# Editing a minibinder against an Actinomyces septum formation family protein

The target was a septum formation family protein from Actinomyces, or possibly one domain of it, and the binder was a 73-residue minibinder.

Target sequence: MPWPLGTCLSRTTSVVGGTSVSQVDCSQADWIVFAGGTFDPATTASSASEALTDDPQIKITCTRTYAERYGLDLSTSYSINTLGPSDQEWEAGNRGFACVLGRL

Starting binder sequence: SRYVTFDVYVPFVDDPAEQAARFERAVRRLARRQGLRLTPAELERGLALVRAAHARGPSAHIHVRVRLPVLDD

In silico complex, binder last:
Amino acid sequence: MPWPLGTCLSRTTSVVGGTSVSQVDCSQADWIVFAGGTFDPATTASSASEALTDDPQIKITCTRTYAERYGLDLSTSYSINTLGPSDQEWEAGNRGFACVLGRL
Amino acid sequence: SRYVTFDVYVPFVDDPAEQAARFERAVRRLARRQGLRLTPAELERGLALVRAAHARGPSAHIHVRVRLPVLDD
Repeated sequence: MPWPLGTCLSRTTSVVGGTSVSQVDCSQADWIVFAGGTFDPATTASSASEALTDDPQIKITCTRTYAERYGLDLSTSYSINTLGPSDQEWEAGNRGFACVLGRL
Repeated sequence: SRYVTFDVYVPFVDDPAEQAARFERAVRRLARRQGLRLTPAELERGLALVRAAHARGPSAHIHVRVRLPVLDD
């Protein structure tokens, strides 16, 4: 898992080959980490981007149920997203992911 | 084209026009926070999904998976 549970993250910057974020103060955060894990070790995906759409570990981990533990307000709009490794990190064997919650 | 996808949840409201307006505001805020562009094509795709989900009846939230394009450099 790339960040501890409850870590507050800035906006994501989507670039060729991956996503970039940084840890920030929670009063300024776009995302909070509410869960995480590792991609299925049997995955045949060539990149995290390919794996993110269908990986069984993400499907059972990045759920609304787990997000509710981190103070999800059901009266608001929100987004759930998964952050995985870059293409370079994936090729180096990195299989960690984080589930993040963003209030809209 | 490359896309980043997000699961977006918007509280249900009875008026379909207000439901669409709430979705659009949520997605525009999402795109701005992520530095991603919300194209008319992707907005219209999302709005069609919202209308279909709304027509299925009341729920706590309308859930739509939104995709936003990433610029290639």

The site comprised the target strand from Y78 to N81, the loop leading into it, and a patch including T12, D30, W31 and the terminal L104. The binder's first strand paired with that target strand, its first helix covered the patch, and its second strand reached the loop. All structures and outcomes here were computed rather than measured, so every statement about binding is a prediction.

## L30F

Binder L30, in the first helix, rested against target W31 and L104. With phenylalanine there, the variant ranked worse than the starting design, which remained the current lead. The ring kept both partners, but hydrogen bonds from binder D7 to target S79 and binder Q34 to target T12 were lost. The extra bulk may have shifted the binder.

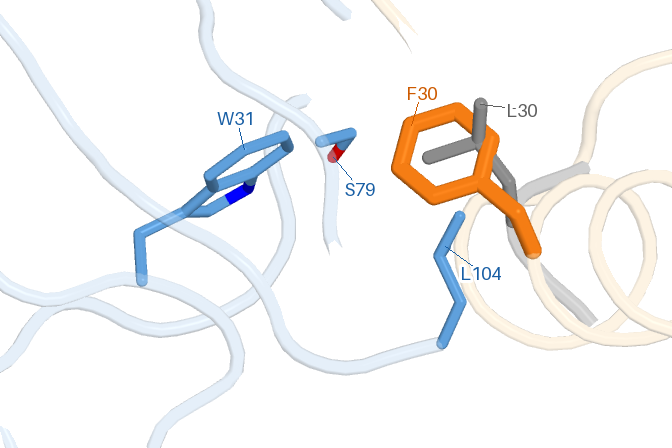
L30F with target W31, S79 and L104; the old side chain is gray, the new one orange and the target's residues blue. The close-ups each come from a single predicted structure, whose polar contacts are dashed; the description keeps to bonds found in a majority of the models.

## H61Q

In the second strand, binder H61 touched target L74 and Y78 and hydrogen-bonded to the backbone of L74 and T76. Glutamine was predicted to be advantageous, and this variant became the current lead. Q61 kept the L74 bond and formed hydrogen bonds with target R64 and Y78. Its flexible amide, both donor and acceptor, probably reached these polar groups more easily than the ring did.

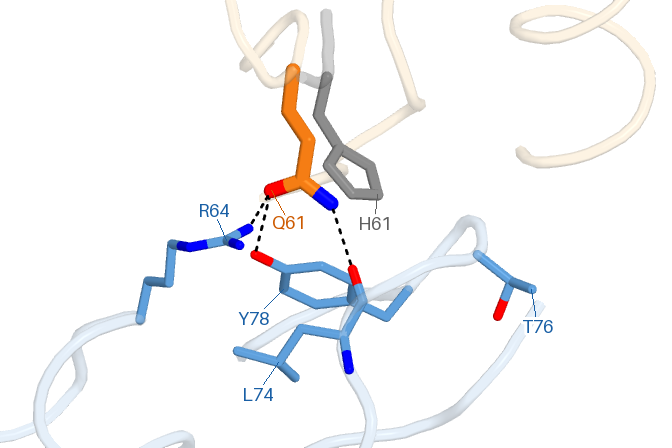
H61Q with target R64, L74, T76 and Y78.

## T5P

Binder T5, in the first strand, only grazed target N81. Proline was predicted to be tolerated, ranking about level with the current lead, and was not carried forward. It was similarly distant from N81, while binder P11 and V70 gained contacts with target S75 and S14, respectively. Threonine apparently contributed little directly.

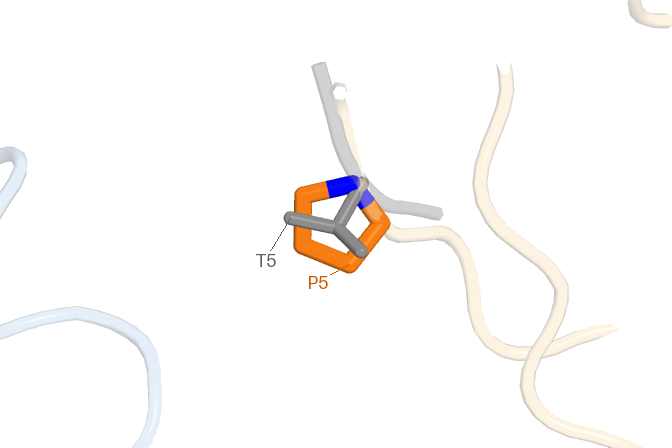
T5P, with no target residue near enough to be drawn.

## P11A

Further along that strand, binder P11 lay against target T76 and S77. The alanine variant ranked far worse. A11 scarcely reached S77, and distant contacts disappeared too, including that between binder L30 and target W31. Proline's ring probably both filled space beside the target loop and steadied the binder backbone.

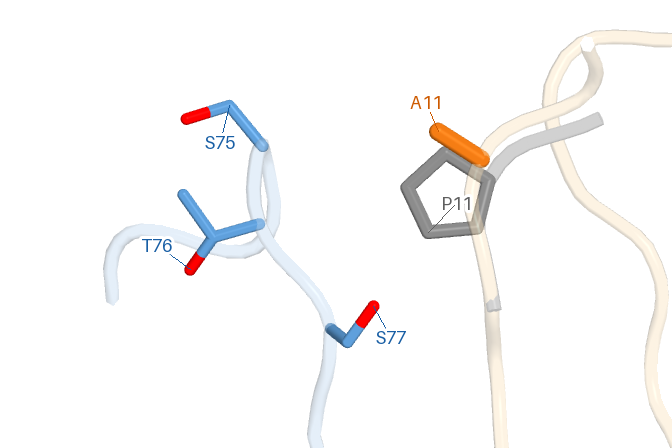
P11A beside target S75, T76 and S77.

## R65F

Binder R65, in the second strand, made only marginal contact with target T53. Replacing it with phenylalanine was predicted to be damaging. F65 found no consistent partner on the target. The contacts explain little here, though an uncovered hydrophobic ring may be a poor substitute for a charged side chain.

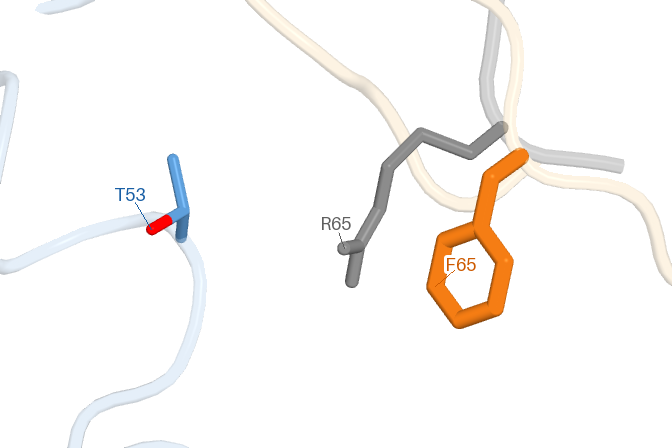
R65F near target T53.

## R2K

In the current lead, binder loop residue R2 just brushed target V16 and G17. Lysine preserved the charge, and the variant ranked worse. K2 settled against V16, while the hydrogen bond between binder Q34 and target W31 disappeared. That loss may have mattered, but the local contacts offer no clear reason.

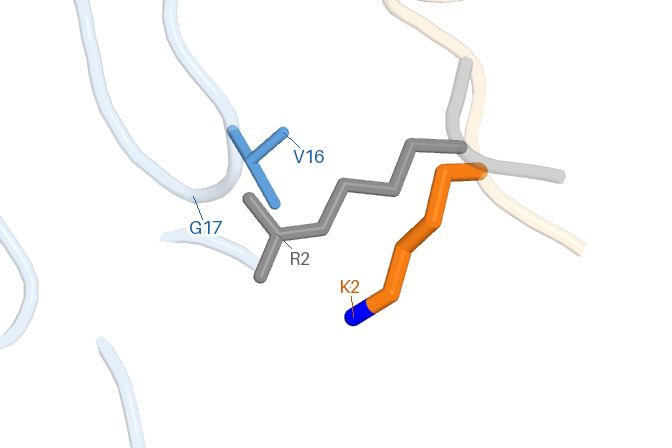
R2K with target V16 and G17.

## R33W

From the first helix, binder R33 formed a salt bridge with target D30 and a hydrogen bond to the backbone of target R103. Tryptophan was predicted to be damaging. It lay across target D30, G102, R103 and L104 but made neither polar interaction. Broader contact apparently did not compensate for removing the positive charge beside an aspartate.

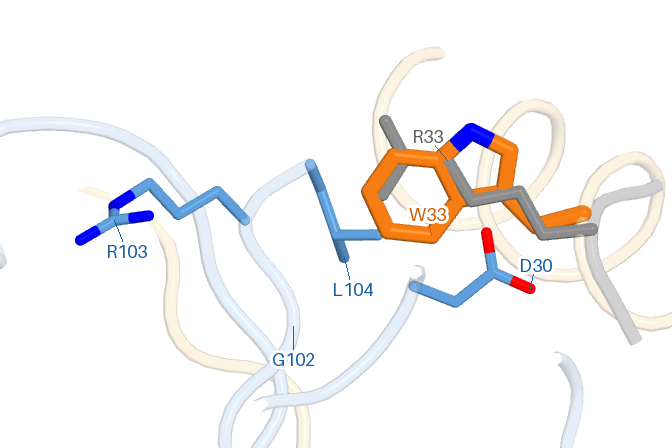
R33W with target D30, G102, R103 and L104.

## A26Y

Binder A26, also in the first helix, contacted only target L104. The tyrosine variant ranked better and became the current lead, carrying H61Q with it. Y26 spanned target S77, Y78, S79 and L104, hydrogen-bonding to S79 and to the backbone of S79 and G102. The ring likely filled spare room while its hydroxyl anchored it, outweighing the hydrogen bonds lost from binder D7 to target S79 and binder R33 to target R103.

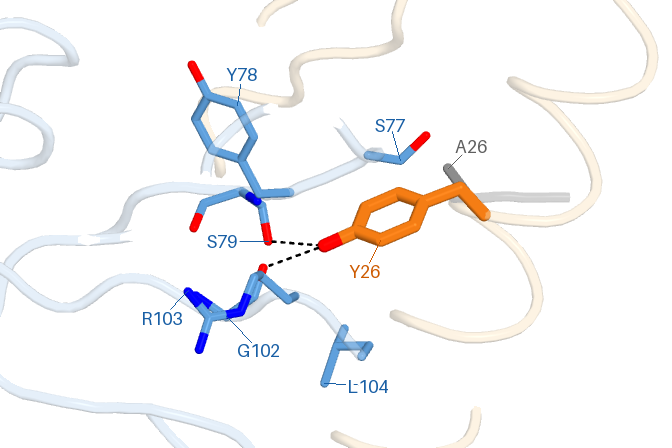
A26Y among target S77, Y78, S79, G102, R103 and L104.

## T5P alongside Y26

With Y26 in place, binder T5 lightly touched target I80 and N81. This time proline ranked worse. P5 remained at the fringe of N81, and binder R2 gained a salt bridge with target D87. These contacts do not explain the decline, but the same edit evidently could fare differently in another background.

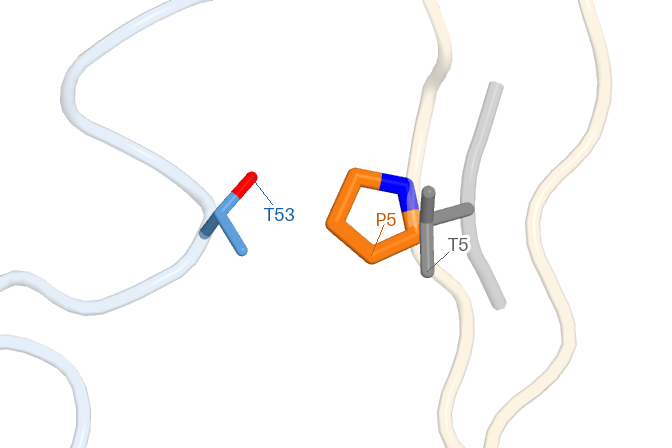
T5P near target T53.

## L30V

Binder L30 still sat against target W31 and L104. Shortening it to valine was predicted to be strongly damaging. V30 reached only L104, binder F6 also lost contact with W31, and binder Q34 lost a hydrogen bond to target T12. Leucine's length probably helped hold a hydrophobic cluster together around the tryptophan.

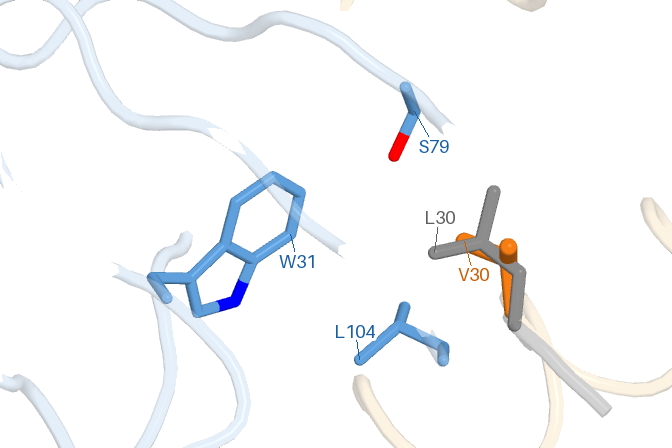
L30V with target W31, S79 and L104.

## V10L

In the first strand, binder V10 had only a glancing contact with target S77. Leucine was predicted to be tolerated, leaving the ranking essentially unchanged, and the current lead kept valine. L10 was just as peripheral and no other contacts changed, suggesting room for a slightly larger aliphatic side chain.

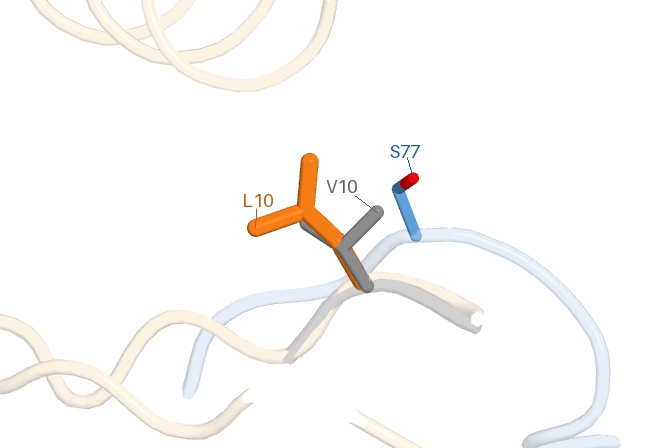
V10L beside target S77.

## L30F alongside Y26

Binder L30, adjoining target W31 and L104, was changed to phenylalanine with Y26 now present. The variant ranked far worse. F30 kept both partners and added target S79, but binder F6 lost W31 and binder Q34 lost a hydrogen bond to target T12. Valine had brought those same losses, suggesting that this space suited leucine's particular size and shape.

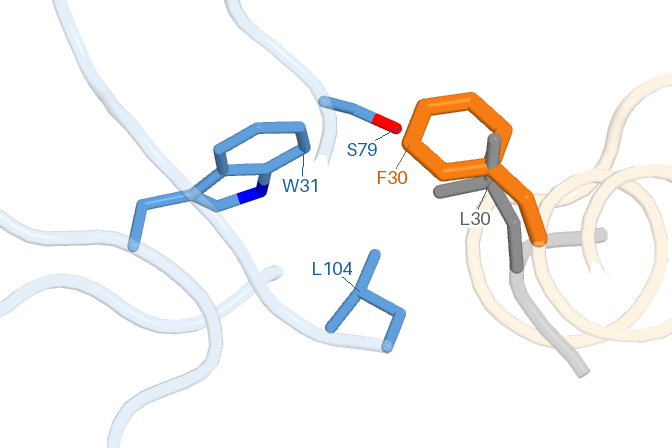
L30F among target W31, S79 and L104.

## R29L

Binder R29, in the first helix, leaned on target L104 and hydrogen-bonded to its backbone. The leucine variant ranked about the same and was not adopted. L29 retained the contact without the bond, while binder Q61 exchanged some contacts with target L74 and Y78 for contact with R64. Nonpolar contact may have been sufficient at position 29.

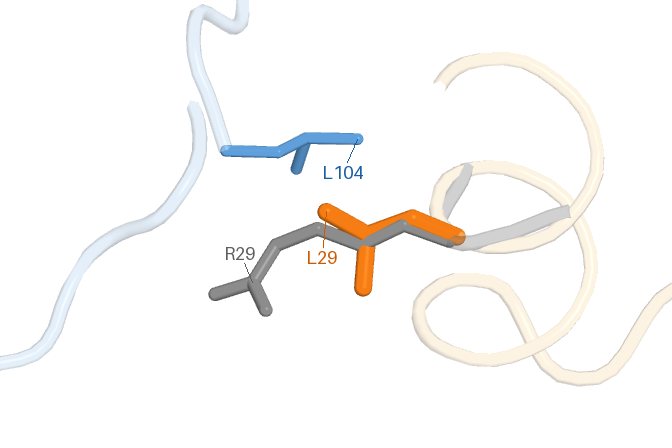
R29L beside target L104.

## Y26L

Binder Y26 bridged target S77 through S79 and L104, with hydrogen bonds to target S79 and G102. Leucine was predicted to be highly damaging. L26 touched only S77 and L104 and formed none of those bonds. Like the original alanine, it presumably lacked the reach and polar tip that suited this space.

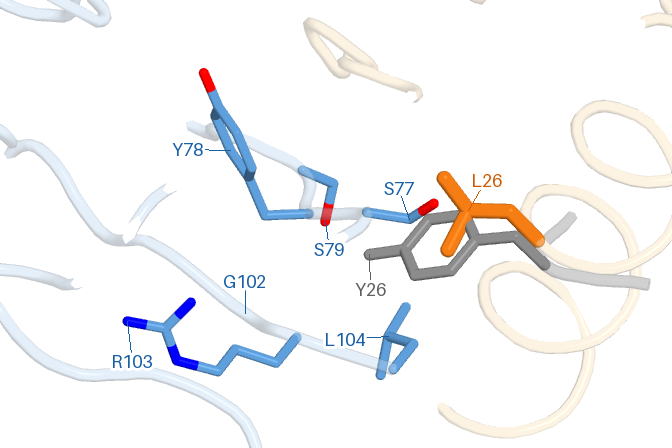
Y26L with target S77, Y78, S79, G102, R103 and L104.

## Q34L

In the first helix, binder Q34 lay against target W31 and hydrogen-bonded to both W31 and T12. Substituting leucine gave a variant that ranked worse. L34 still touched W31, but its side chain could form no hydrogen bonds. This edge of the hydrophobic patch seemed to favor a polar partner.

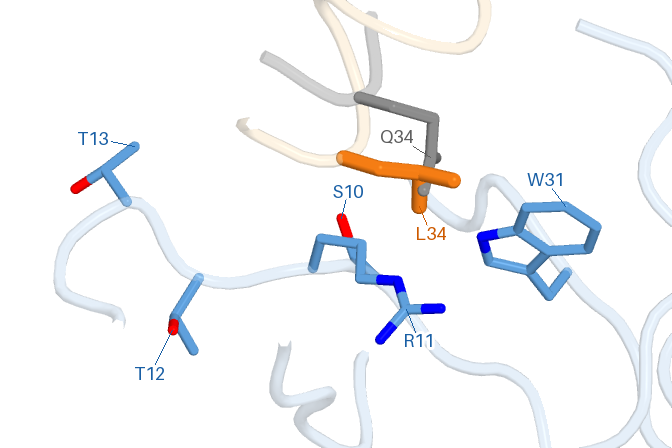
Q34L with target S10, R11, T12, T13 and W31.

## V10Y

Binder V10, still only skimming target S77, was changed to tyrosine. The variant ranked far worse than the current lead. Y10 made fuller contact with S77, and some interactions appeared elsewhere, but binder V4, P11 and Y26 lost contact with target T13, T76 and Y78, respectively. Since leucine had been tolerated, the larger, rigid ring may have displaced its neighbors.

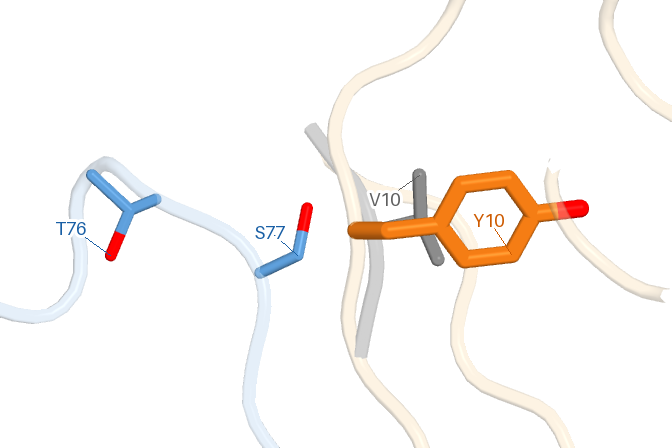
V10Y beside target T76 and S77.

## D7P

Binder D7 joined the first strand to the target through a hydrogen bond between its backbone and that of target I80. Proline was predicted to be severely damaging. The I80 bond vanished, although P7 made a backbone hydrogen bond to target S79. Proline lacks an amide hydrogen and restricts backbone geometry, so it likely disrupted the strand pairing.

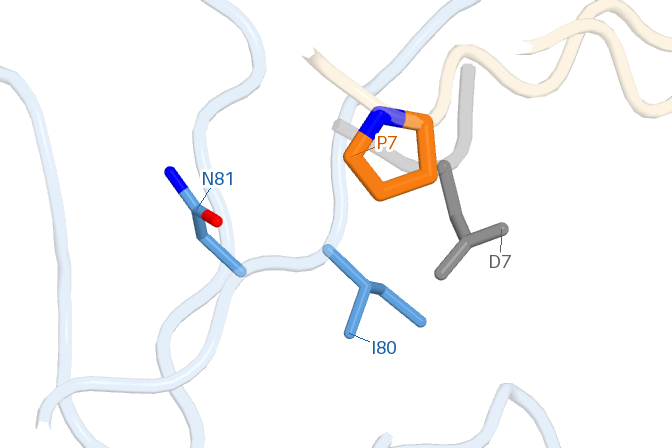
D7P with target I80 and N81.

## V8A

Binder V8, in the same strand, had little contact with target Y78 and S79. With alanine, the variant ranked far worse. Local contacts were similar, but binder V4 and Y26 lost target T13 and L104, respectively, and binder Q34 lost a hydrogen bond to target T12. Valine favors strands and may have supported the binder's fold, helping to position other residues.

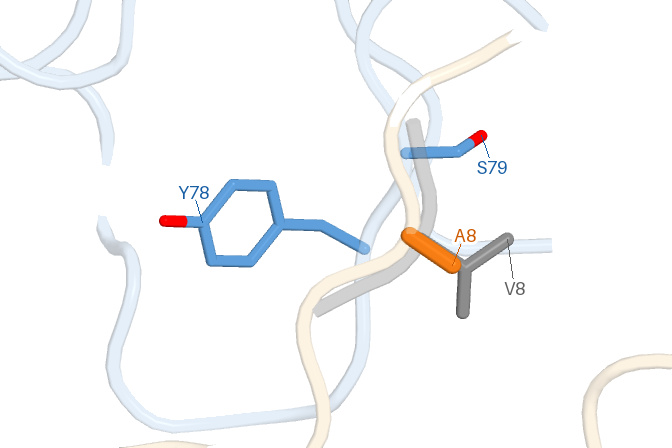
V8A near target Y78 and S79.

## The final design: A26Y and H61Q

The best design overall combined A26Y and H61Q. It ranked far better than the starting design, and its interface was predicted with confidence.

Final binder sequence: SRYVTFDVYVPFVDDPAEQAARFERYVRRLARRQGLRLTPAELERGLALVRAAHARGPSAQIHVRVRLPVLDD

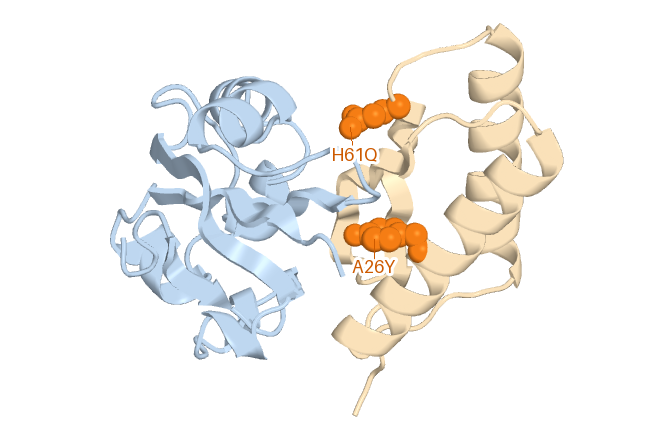
The whole final complex, with the target pale blue, the binder pale orange and the side chains changed by A26Y and H61Q as orange spheres.

## What this target wants from a binder

The predictions favored a binder strand paired through the backbone of positions 7 and 9 with target I80 and Y78, supported by valine at 8 and proline at 11. Binder F6 accompanied this pairing by contacting target W31, though neither F6 nor Y9 was varied. Nearby, glutamine at binder position 61 suited the polar groups of target L74 and Y78.

On the binder helix, the predictions favored tyrosine at 26 to bridge target S79 and G102, leucine at 30 against target W31 and L104, positively charged arginine at 33 opposite target D30, and an amide at 34 for target T12 and W31. Binder positions 10 and 29 each accepted leucine without gain.

The predictions argued against proline within the paired strand, especially at 7, trimming 8 or 11 to alanine, resizing 30, and replacing the polar groups at 26, 33 or 34 with hydrophobic side chains. They also disfavored lysine at 2 and aromatic rings at the peripheral positions 10 and 65. Added bulk was favored only at 26, where it came with new hydrogen bonds and left the strand pairing and the cluster around target W31 intact.